User: A histidine stands out in this site, the one that relays phosphate in nucleoside diphosphate kinases. My target is that enzyme from Desulforapulum autotrophicum.

Target sequence: MERTLSIIKPDGVKKNLIGEVVKRFQDQGIHIAALKMMQLTQKQAQGFYAVHRERPFFNSLTEFMTSGPIVVMVLEGDDVIAKNRKLMGATNFKEAEEGTIRRDFATDIEKNVVHGSDAPETAAFEIGYFFNDMEIVG

Starting minibinder: SADAERYSARERREMLERLLRMLAEAERAGKENDLAAIREFDAVWAELAPRMTPEEQKEVLKVPIGQQ

Structure prediction before any mutation:
């Protein structure tokens, strides 16, 4: 069973979208195998995005991701990496398909409500970054 | 930047669209965190960004590569 990491970003939490996002996953038959709310430290955000350390957006991104609490989840299901990313919609919310989370709720290309792992190798890294095996209960 | 004055609005739009297509393709292919794809984008960015206005550069930089 494939797994991916999902994050409700600080803007999604501030907009009270936790319940909405979880409902959309469950309506699609996606299993939630782990879920927790946390406040990232700057070092934690920098470690998560380390592959982008030299990019011009790195400081803005890590500042945003530490600007408030997040909800991190392990999602589980067949083809769940692709399925989650379809539910999220394109990064540019104005180009996201109707009915996706970003089309419905994002108001900014940078503050785009949700994160989802882009590939299996990334998913493995991201899941291990936030959860130990005992925390993954599904 | 200083080089932006040497290019027409149409030419600068084409540069911007090329960079945005590279980001969209990386997103579609699940390669937003792939080191080779990141390096390829960064090389094209280094070449094209000086030829674009600050506003055009910001349009590319707003795209949060690796957040998807």
């Amino acid at each position: 069973m494939e797994r991916t990491l999902s994050i409700i970003k600080p803007d999604g939490v501030k907009k009270n979208l936790i319940g909405e996002v979880v409902k959309r996953f469950q309506d699609q038959g996606i299993h939630i195998a782990a879920l927790k709310m946390m406040q990232l430290t700057q070092k934690q955000a920098q470690g998560f995005y380390a592959v982008h350390r030299e990019r011009p957006f790195f400081n803005s991104l890590t500042e945003f991701m530490t600007s408030g609490p997040i909800v991190v989840m392990v999602l589980e299901g067949d083809d769940v990496i692709a399925k989650n990313r379809k539910l999220m919609g394109a990064t540019n919310f104005k180009e996201a398909e109707e009915g996706t989370i970003r089309r419905d709720f994002a108001t900014d290309i940078e503050k785009n409500v949700v994160h989802g792992s882009d590939a299996p190798e990334t998913a493995a890294f991201e899941i291990g970054y936030f959860f130990n095996d005992m925390e993954i209960v599904g | 930047s200083a080089d932006a004055e040497r290019y027409s609005a149409r030419e600068r739009r084409e540069m911007l669209e090329r960079l945005l297509r590279m980001l969209a393709e990386a997103e579609r292919a699940g390669k937003e965190n792939d080191l080779a794809a990141i390096r390829e984008f960064d090389a094209v960015w280094a070449e094209l960004a000086p030829r674009m206005t600050p506003e055009e550069q910001k349009e590319v930089l707003k795209v949060p590569i690796g957040q998807q």

Expert: All structures and binding effects here are computed rather than measured, and may be mistaken. The starting design has no reliable pose on the target.

User: Summarise the binding consequence of the first trial: E to T at position 32 with Q to M at position 67.

Expert: Predicted binding is greatly enhanced, and this becomes the current lead. Loop residue T32 hydrogen-bonds to target D118 through both backbone and side chain, while M67 in helix 4 rests on target T91. Removing a negative charge beside an aspartate plausibly helps, but neither substitution is isolated.

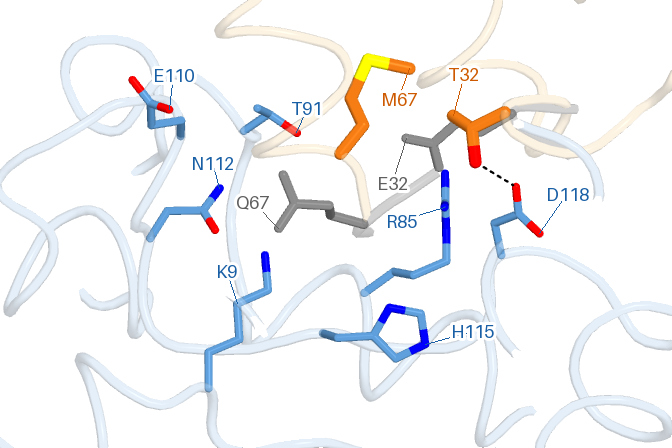
E to T at 32 and Q to M at 67, with old side chains gray, new ones orange and target residues, including T91 and D118, blue. The close-ups each come from a single predicted structure, whose polar contacts are dashed; the text goes by what most predictions agree on, which may be fewer bonds.

User: How do L to V at position 35 and Q to T at position 68 affect the bound state?

Expert: It is predicted to be strongly destabilised, so the lead stays. L35 in helix 3 lies against target V51, and terminal Q68 fits among target Y49, H52 and L61, hydrogen-bonding to H52 and H115. The variant has no dependable pose, perhaps because the shorter side chains cannot reach.

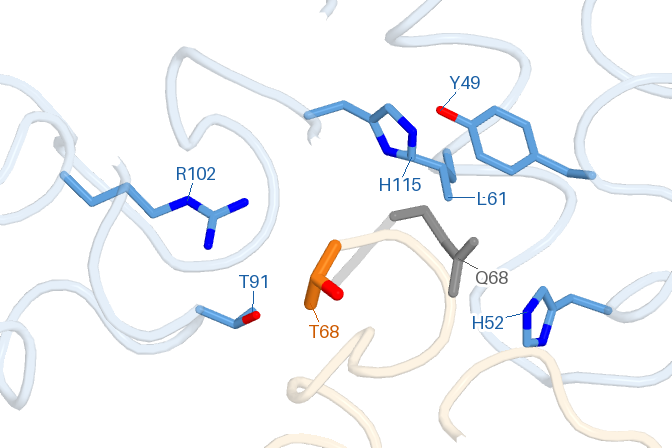
Q to T at 68, with target Y49, H52, L61 and H115.

User: With K to F at position 62 and G to Y at position 66, would the binder lose grip?

Expert: Yes, its modelled grip loosens sharply. In helix 4, position 62 keeps target E110 but loses I109, and position 66 loses its backbone bond to target K9. Binder W45 also leaves target P56. The rings may be too bulky here.

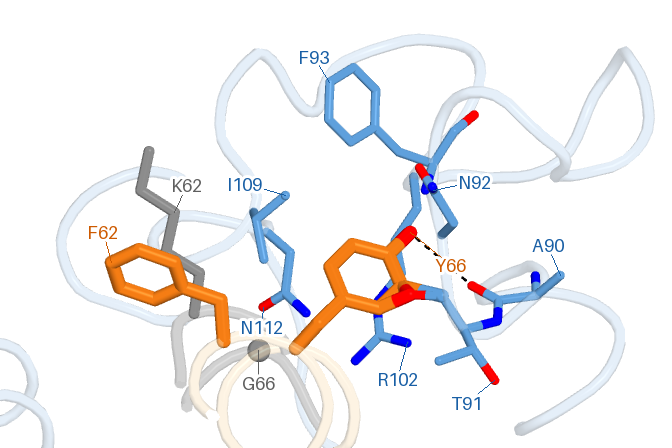
K to F at 62 and G to Y at 66, with target R102, I109 and N112.

User: Do L to F at position 61 and M to S at position 67 strengthen the hold?

Expert: No, predicted binding is much weaker. In helix 4, F61 reaches beyond target P56 to R55 and F57, while S67 trades target T91 for K9 and L61. The pose shifts, and binder I38 and W45 lose packing, which may outweigh the gains.

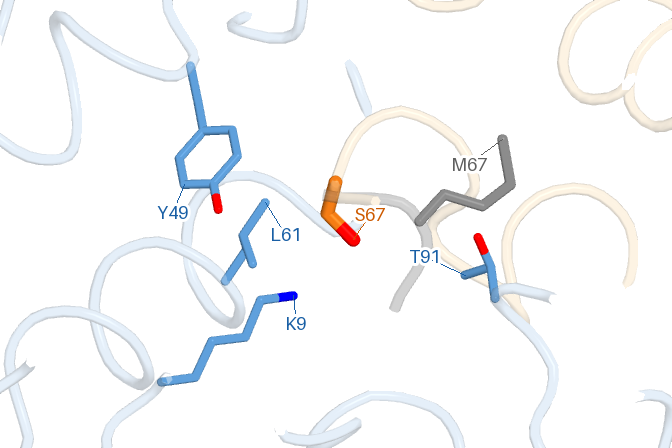
M to S at 67, with target K9, L61 and T91.

User: Summarise the effect of L to Y at position 35 with I to V at position 65.

Expert: Computed binding is greatly reduced, with no trustworthy pose. In the current lead, L35 meets target V51, and I65 in helix 4 meets target F57 and E110. Tyrosine may crowd its spot, or valine may leave a gap.

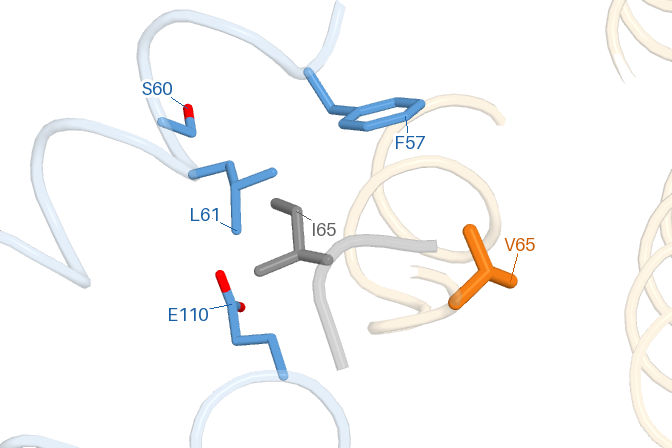
I to V at 65, laid onto the earlier pose, with target F57 and E110.

User: What happens to the bound state with E to N at position 27 and I to V at position 65?

Expert: The prediction is severe destabilisation. E27 in helix 2 hydrogen-bonds to target R85 and T91, whereas the variant cannot be placed reliably. Valine at 65 is suspect again, though it is not tested alone.

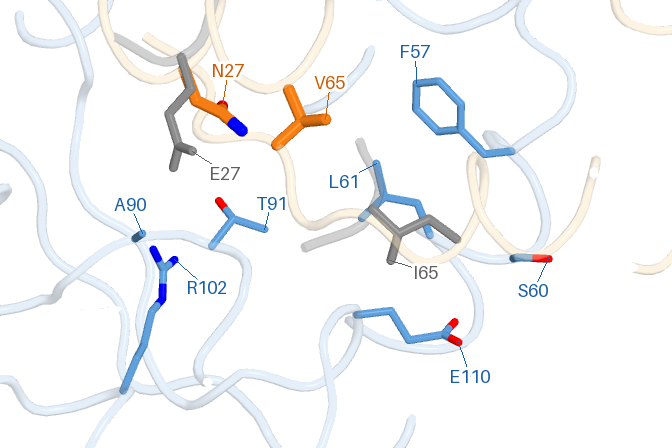
E to N at 27 and I to V at 65, laid onto the earlier pose, with target F57 and T91.

User: Would N to G at position 33 and G to A at position 66 loosen the grip?

Expert: Yes, it is expected to loosen. Loop residue N33 contacts target V51 and T122 and hydrogen-bonds to H52, while glycine only grazes the surface. A66 gains target I109 and keeps the backbone bond to N112, but loses those to K9 and R102.

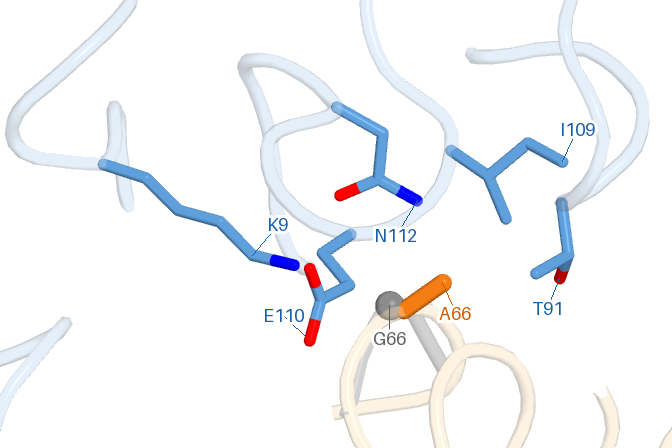
G to A at 66, with target K9, I109 and N112.

User: Do G to H at position 30 and I to Q at position 38 strengthen binding?

Expert: No, predicted binding falls steeply, and no clear pose emerges. Loop residue G30 only skims the target, but I38 in helix 3 covers target V51, H52 and R55. A polar amide may suit that patch poorly, or the loop may need glycine's flexibility.

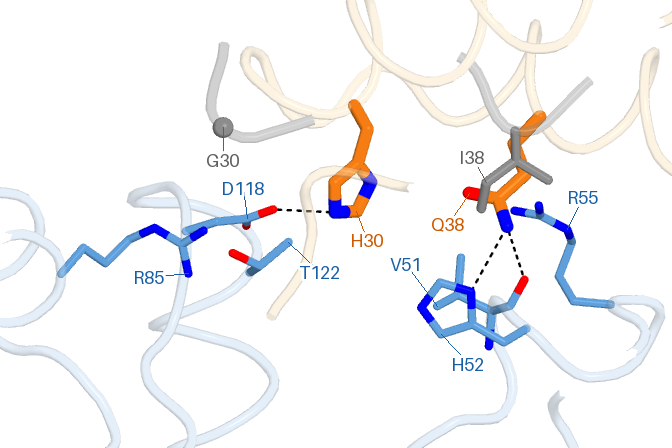
G to H at 30 and I to Q at 38, with target V51, R55 and D118.

User: Sum up G to K at position 30 with P to F at position 64.

Expert: Modelled binding is much reduced. K30 still hardly meets the target, and F64 in helix 4 sits on target F57 as proline does. Elsewhere, binder I65 gains target S60, but binder E27, L35 and G66 lose contacts with target R85, V51 and K9 respectively, suggesting an indirect cost.

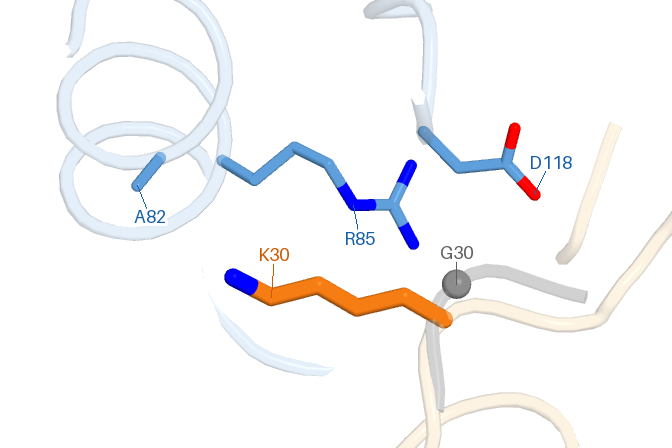
G to K at 30, with target A82, R85 and D118.

User: How does the complex respond to E to H at position 27 and K to R at position 31?

Expert: It is computed to be far less stable, without a convincing pose. Loop residue K31 merely brushes target D118, so disturbing E27's bonds to target R85 and T91 seems the likelier cause.

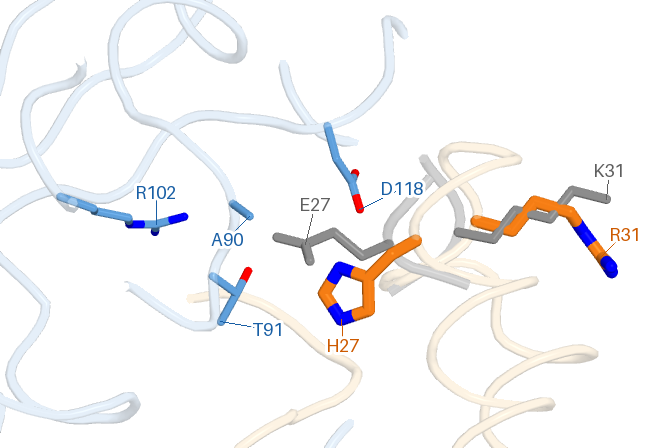
E to H at 27 and K to R at 31, with target T91 and D118.

User: Would E to R at position 5 and P to L at position 64 cost any grip?

Expert: No, the predicted grip tightens, and both substitutions join the current lead. Position 5 in helix 1 makes no lasting contact either way, and L64 stays on target F57. Leucine may suit the helix better than proline, but the contacts do not explain the gain: bonds from E27 to target T91's backbone and from G66 to target K9 disappear.

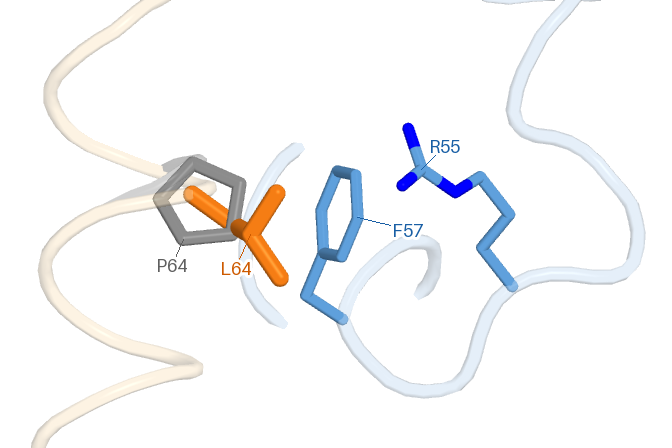
P to L at 64, with target R55 and F57.

User: Do N to L at position 33 and Q to W at position 68 strengthen the new lead's hold?

Expert: No, it is predicted to be far weaker. L33 touches target T122 instead of V51 and cannot keep the hydrogen bond to H52. W68 retains glutamine's partners and adds target F57, yet binder I38 comes off target V51 and R55. Bonds gained elsewhere apparently do not compensate.

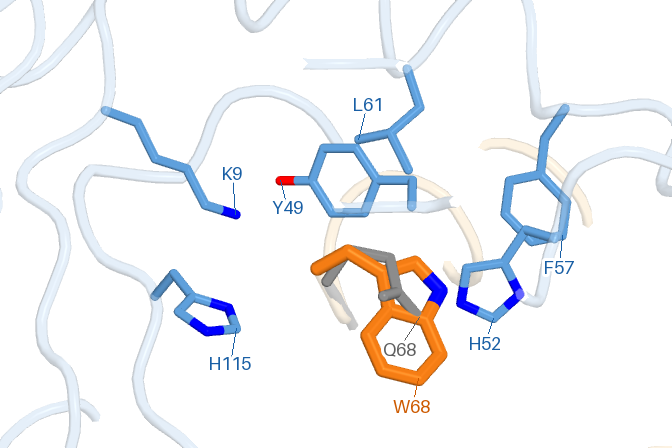
Q to W at 68, with target Y49, H52, F57 and H115.

User: Summarise the effect of E to D at position 27 with V to T at position 63.

Expert: Predicted binding is essentially unaltered, so neither substitution is kept. D27 preserves the hydrogen bond to target T91 and adds a salt bridge and backbone bond to R85. Position 63 in helix 4 remains peripheral, while binder L61 loses target F57.

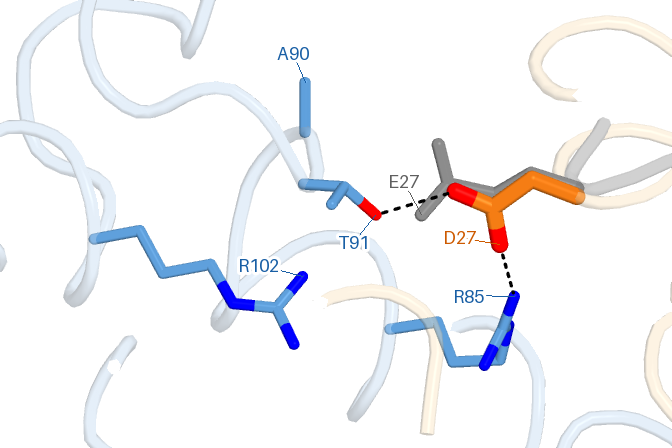
E to D at 27, with target R85 and T91.

User: How would you characterise I to F at position 38 with F to P at position 41?

Expert: The modelled bound state is heavily destabilised. F38 keeps target R55 but loses V51, and position 41 gives up its faint touch on target R55. Proline may also distort helix 3.

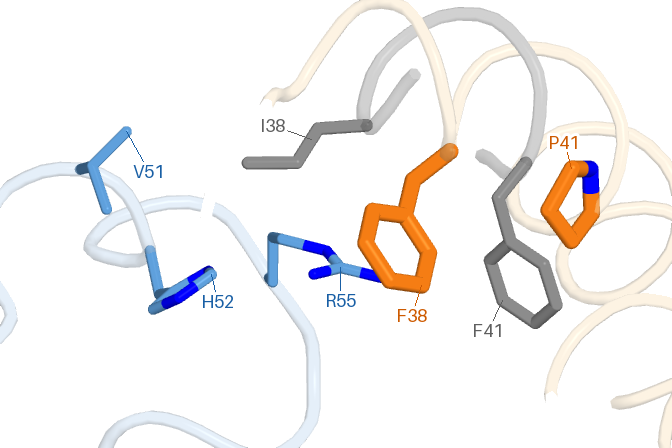
I to F at 38 and F to P at 41, with target V51, H52 and R55.

User: Would the grip slip with E to S at position 27 and L to E at position 64?

Expert: No, the expected grip is about the same, and the lead stands. S27 hydrogen-bonds to target R85 instead of T91. E64 still lies on target F57 and forms a salt bridge with R55, against which binder F41, D42 and W45 now settle.

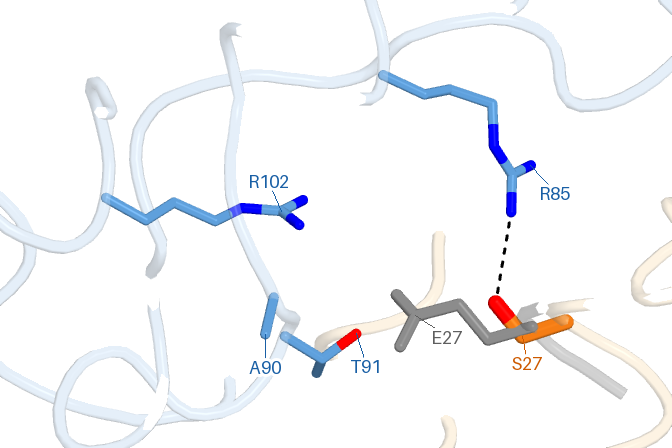
E to S at 27, with target R85 and T91.

User: Do M to Y at position 67 and Q to F at position 68 strengthen binding?

Expert: No, computed binding gets weaker. Y67 keeps target T91, and F68 occupies glutamine's pocket while adding target F57. Its ring cannot hydrogen-bond to target H52, which may account for the decline.

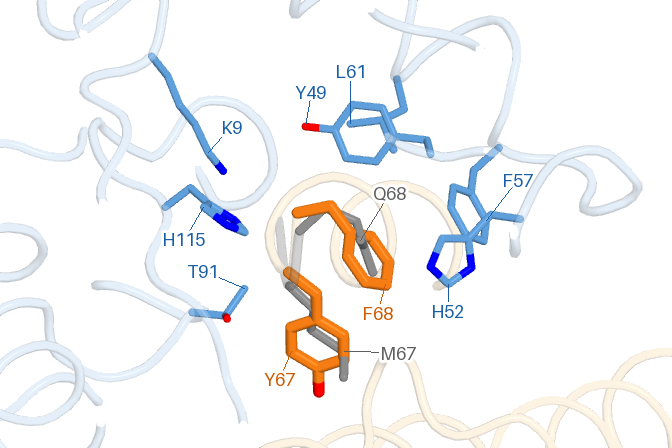
M to Y at 67 and Q to F at 68, with target Y49, H52 and T91.

User: Sum up W to K at position 45 with L to R at position 64.

Expert: Predicted binding is greatly reduced, and the pose becomes uncertain. W45 in helix 3 lightly touches target P56, and L64 covers target F57. New positive charges may be repelled by target R55 nearby.

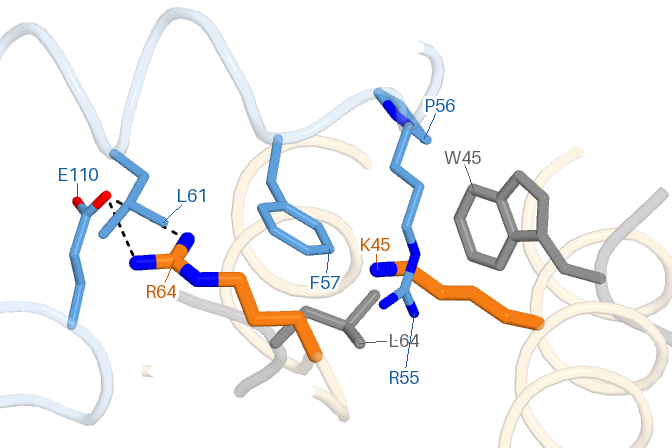
W to K at 45 and L to R at 64, with target R55, P56 and F57.

User: How do E to M at position 27 and L to D at position 64 affect the bound state?

Expert: It is predicted to be much less stable. M27 exchanges the hydrogen bond to target T91 for a backbone bond to R85, and binder I65 loses target L61. D64 contacts target R55 and F57 just as the tolerated glutamate does, so that salt bridge seems to guarantee little. Methionine's nonpolar side chain or aspartate's poor helix propensity could be responsible.

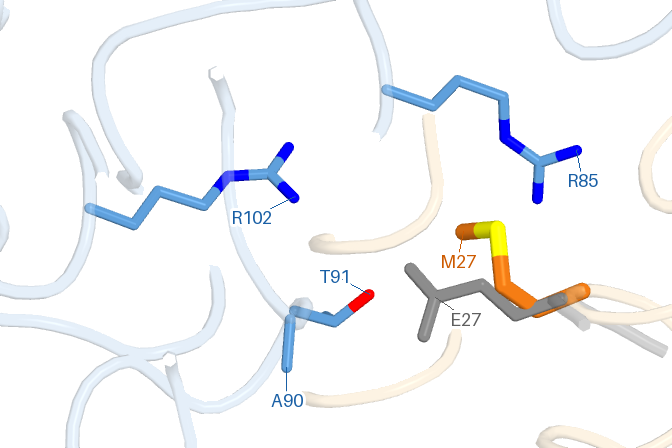
E to M at 27, with target R85 and T91.

User: Which design is best overall?

Expert: The lead from the eleventh trial, carrying R5, T32, L64 and M67. It has a confident modelled interface and is predicted to bind far better than the start.

Its sequence: SADARRYSARERREMLERLLRMLAEAERAGKTNDLAAIREFDAVWAELAPRMTPEEQKEVLKVLIGMQ

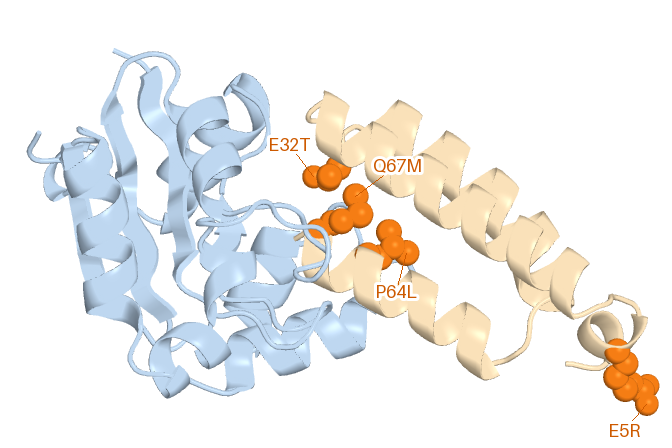
The whole complex, with the target pale blue, the binder pale orange and side chains that differ from the start as orange spheres.

User: What does this target want from a binder?

Expert: Because substitutions come in pairs, single-position preferences are inferences. The predictions favor a binder tip with glutamine at 68, packing beside target Y49 and hydrogen-bonding to H52 and H115. Behind it, they favor methionine at 67 against target T91, glycine at 66 by target N112, and aliphatic side chains at 61, 64 and 65 around target F57, though glutamate appears tolerated at 64.

They also favor aliphatic L35 and I38 over target V51, acidic D42 opposite target R55, and small polar T32 and N33 bonding to target D118 and H52. Position 27 seems to accept an acid or serine.

They disfavor larger residues replacing glycine at 30 or 66, aromatic rings at 68, shorter side chains at 35 or 65, proline within helix 3, and added positive charge near target R55.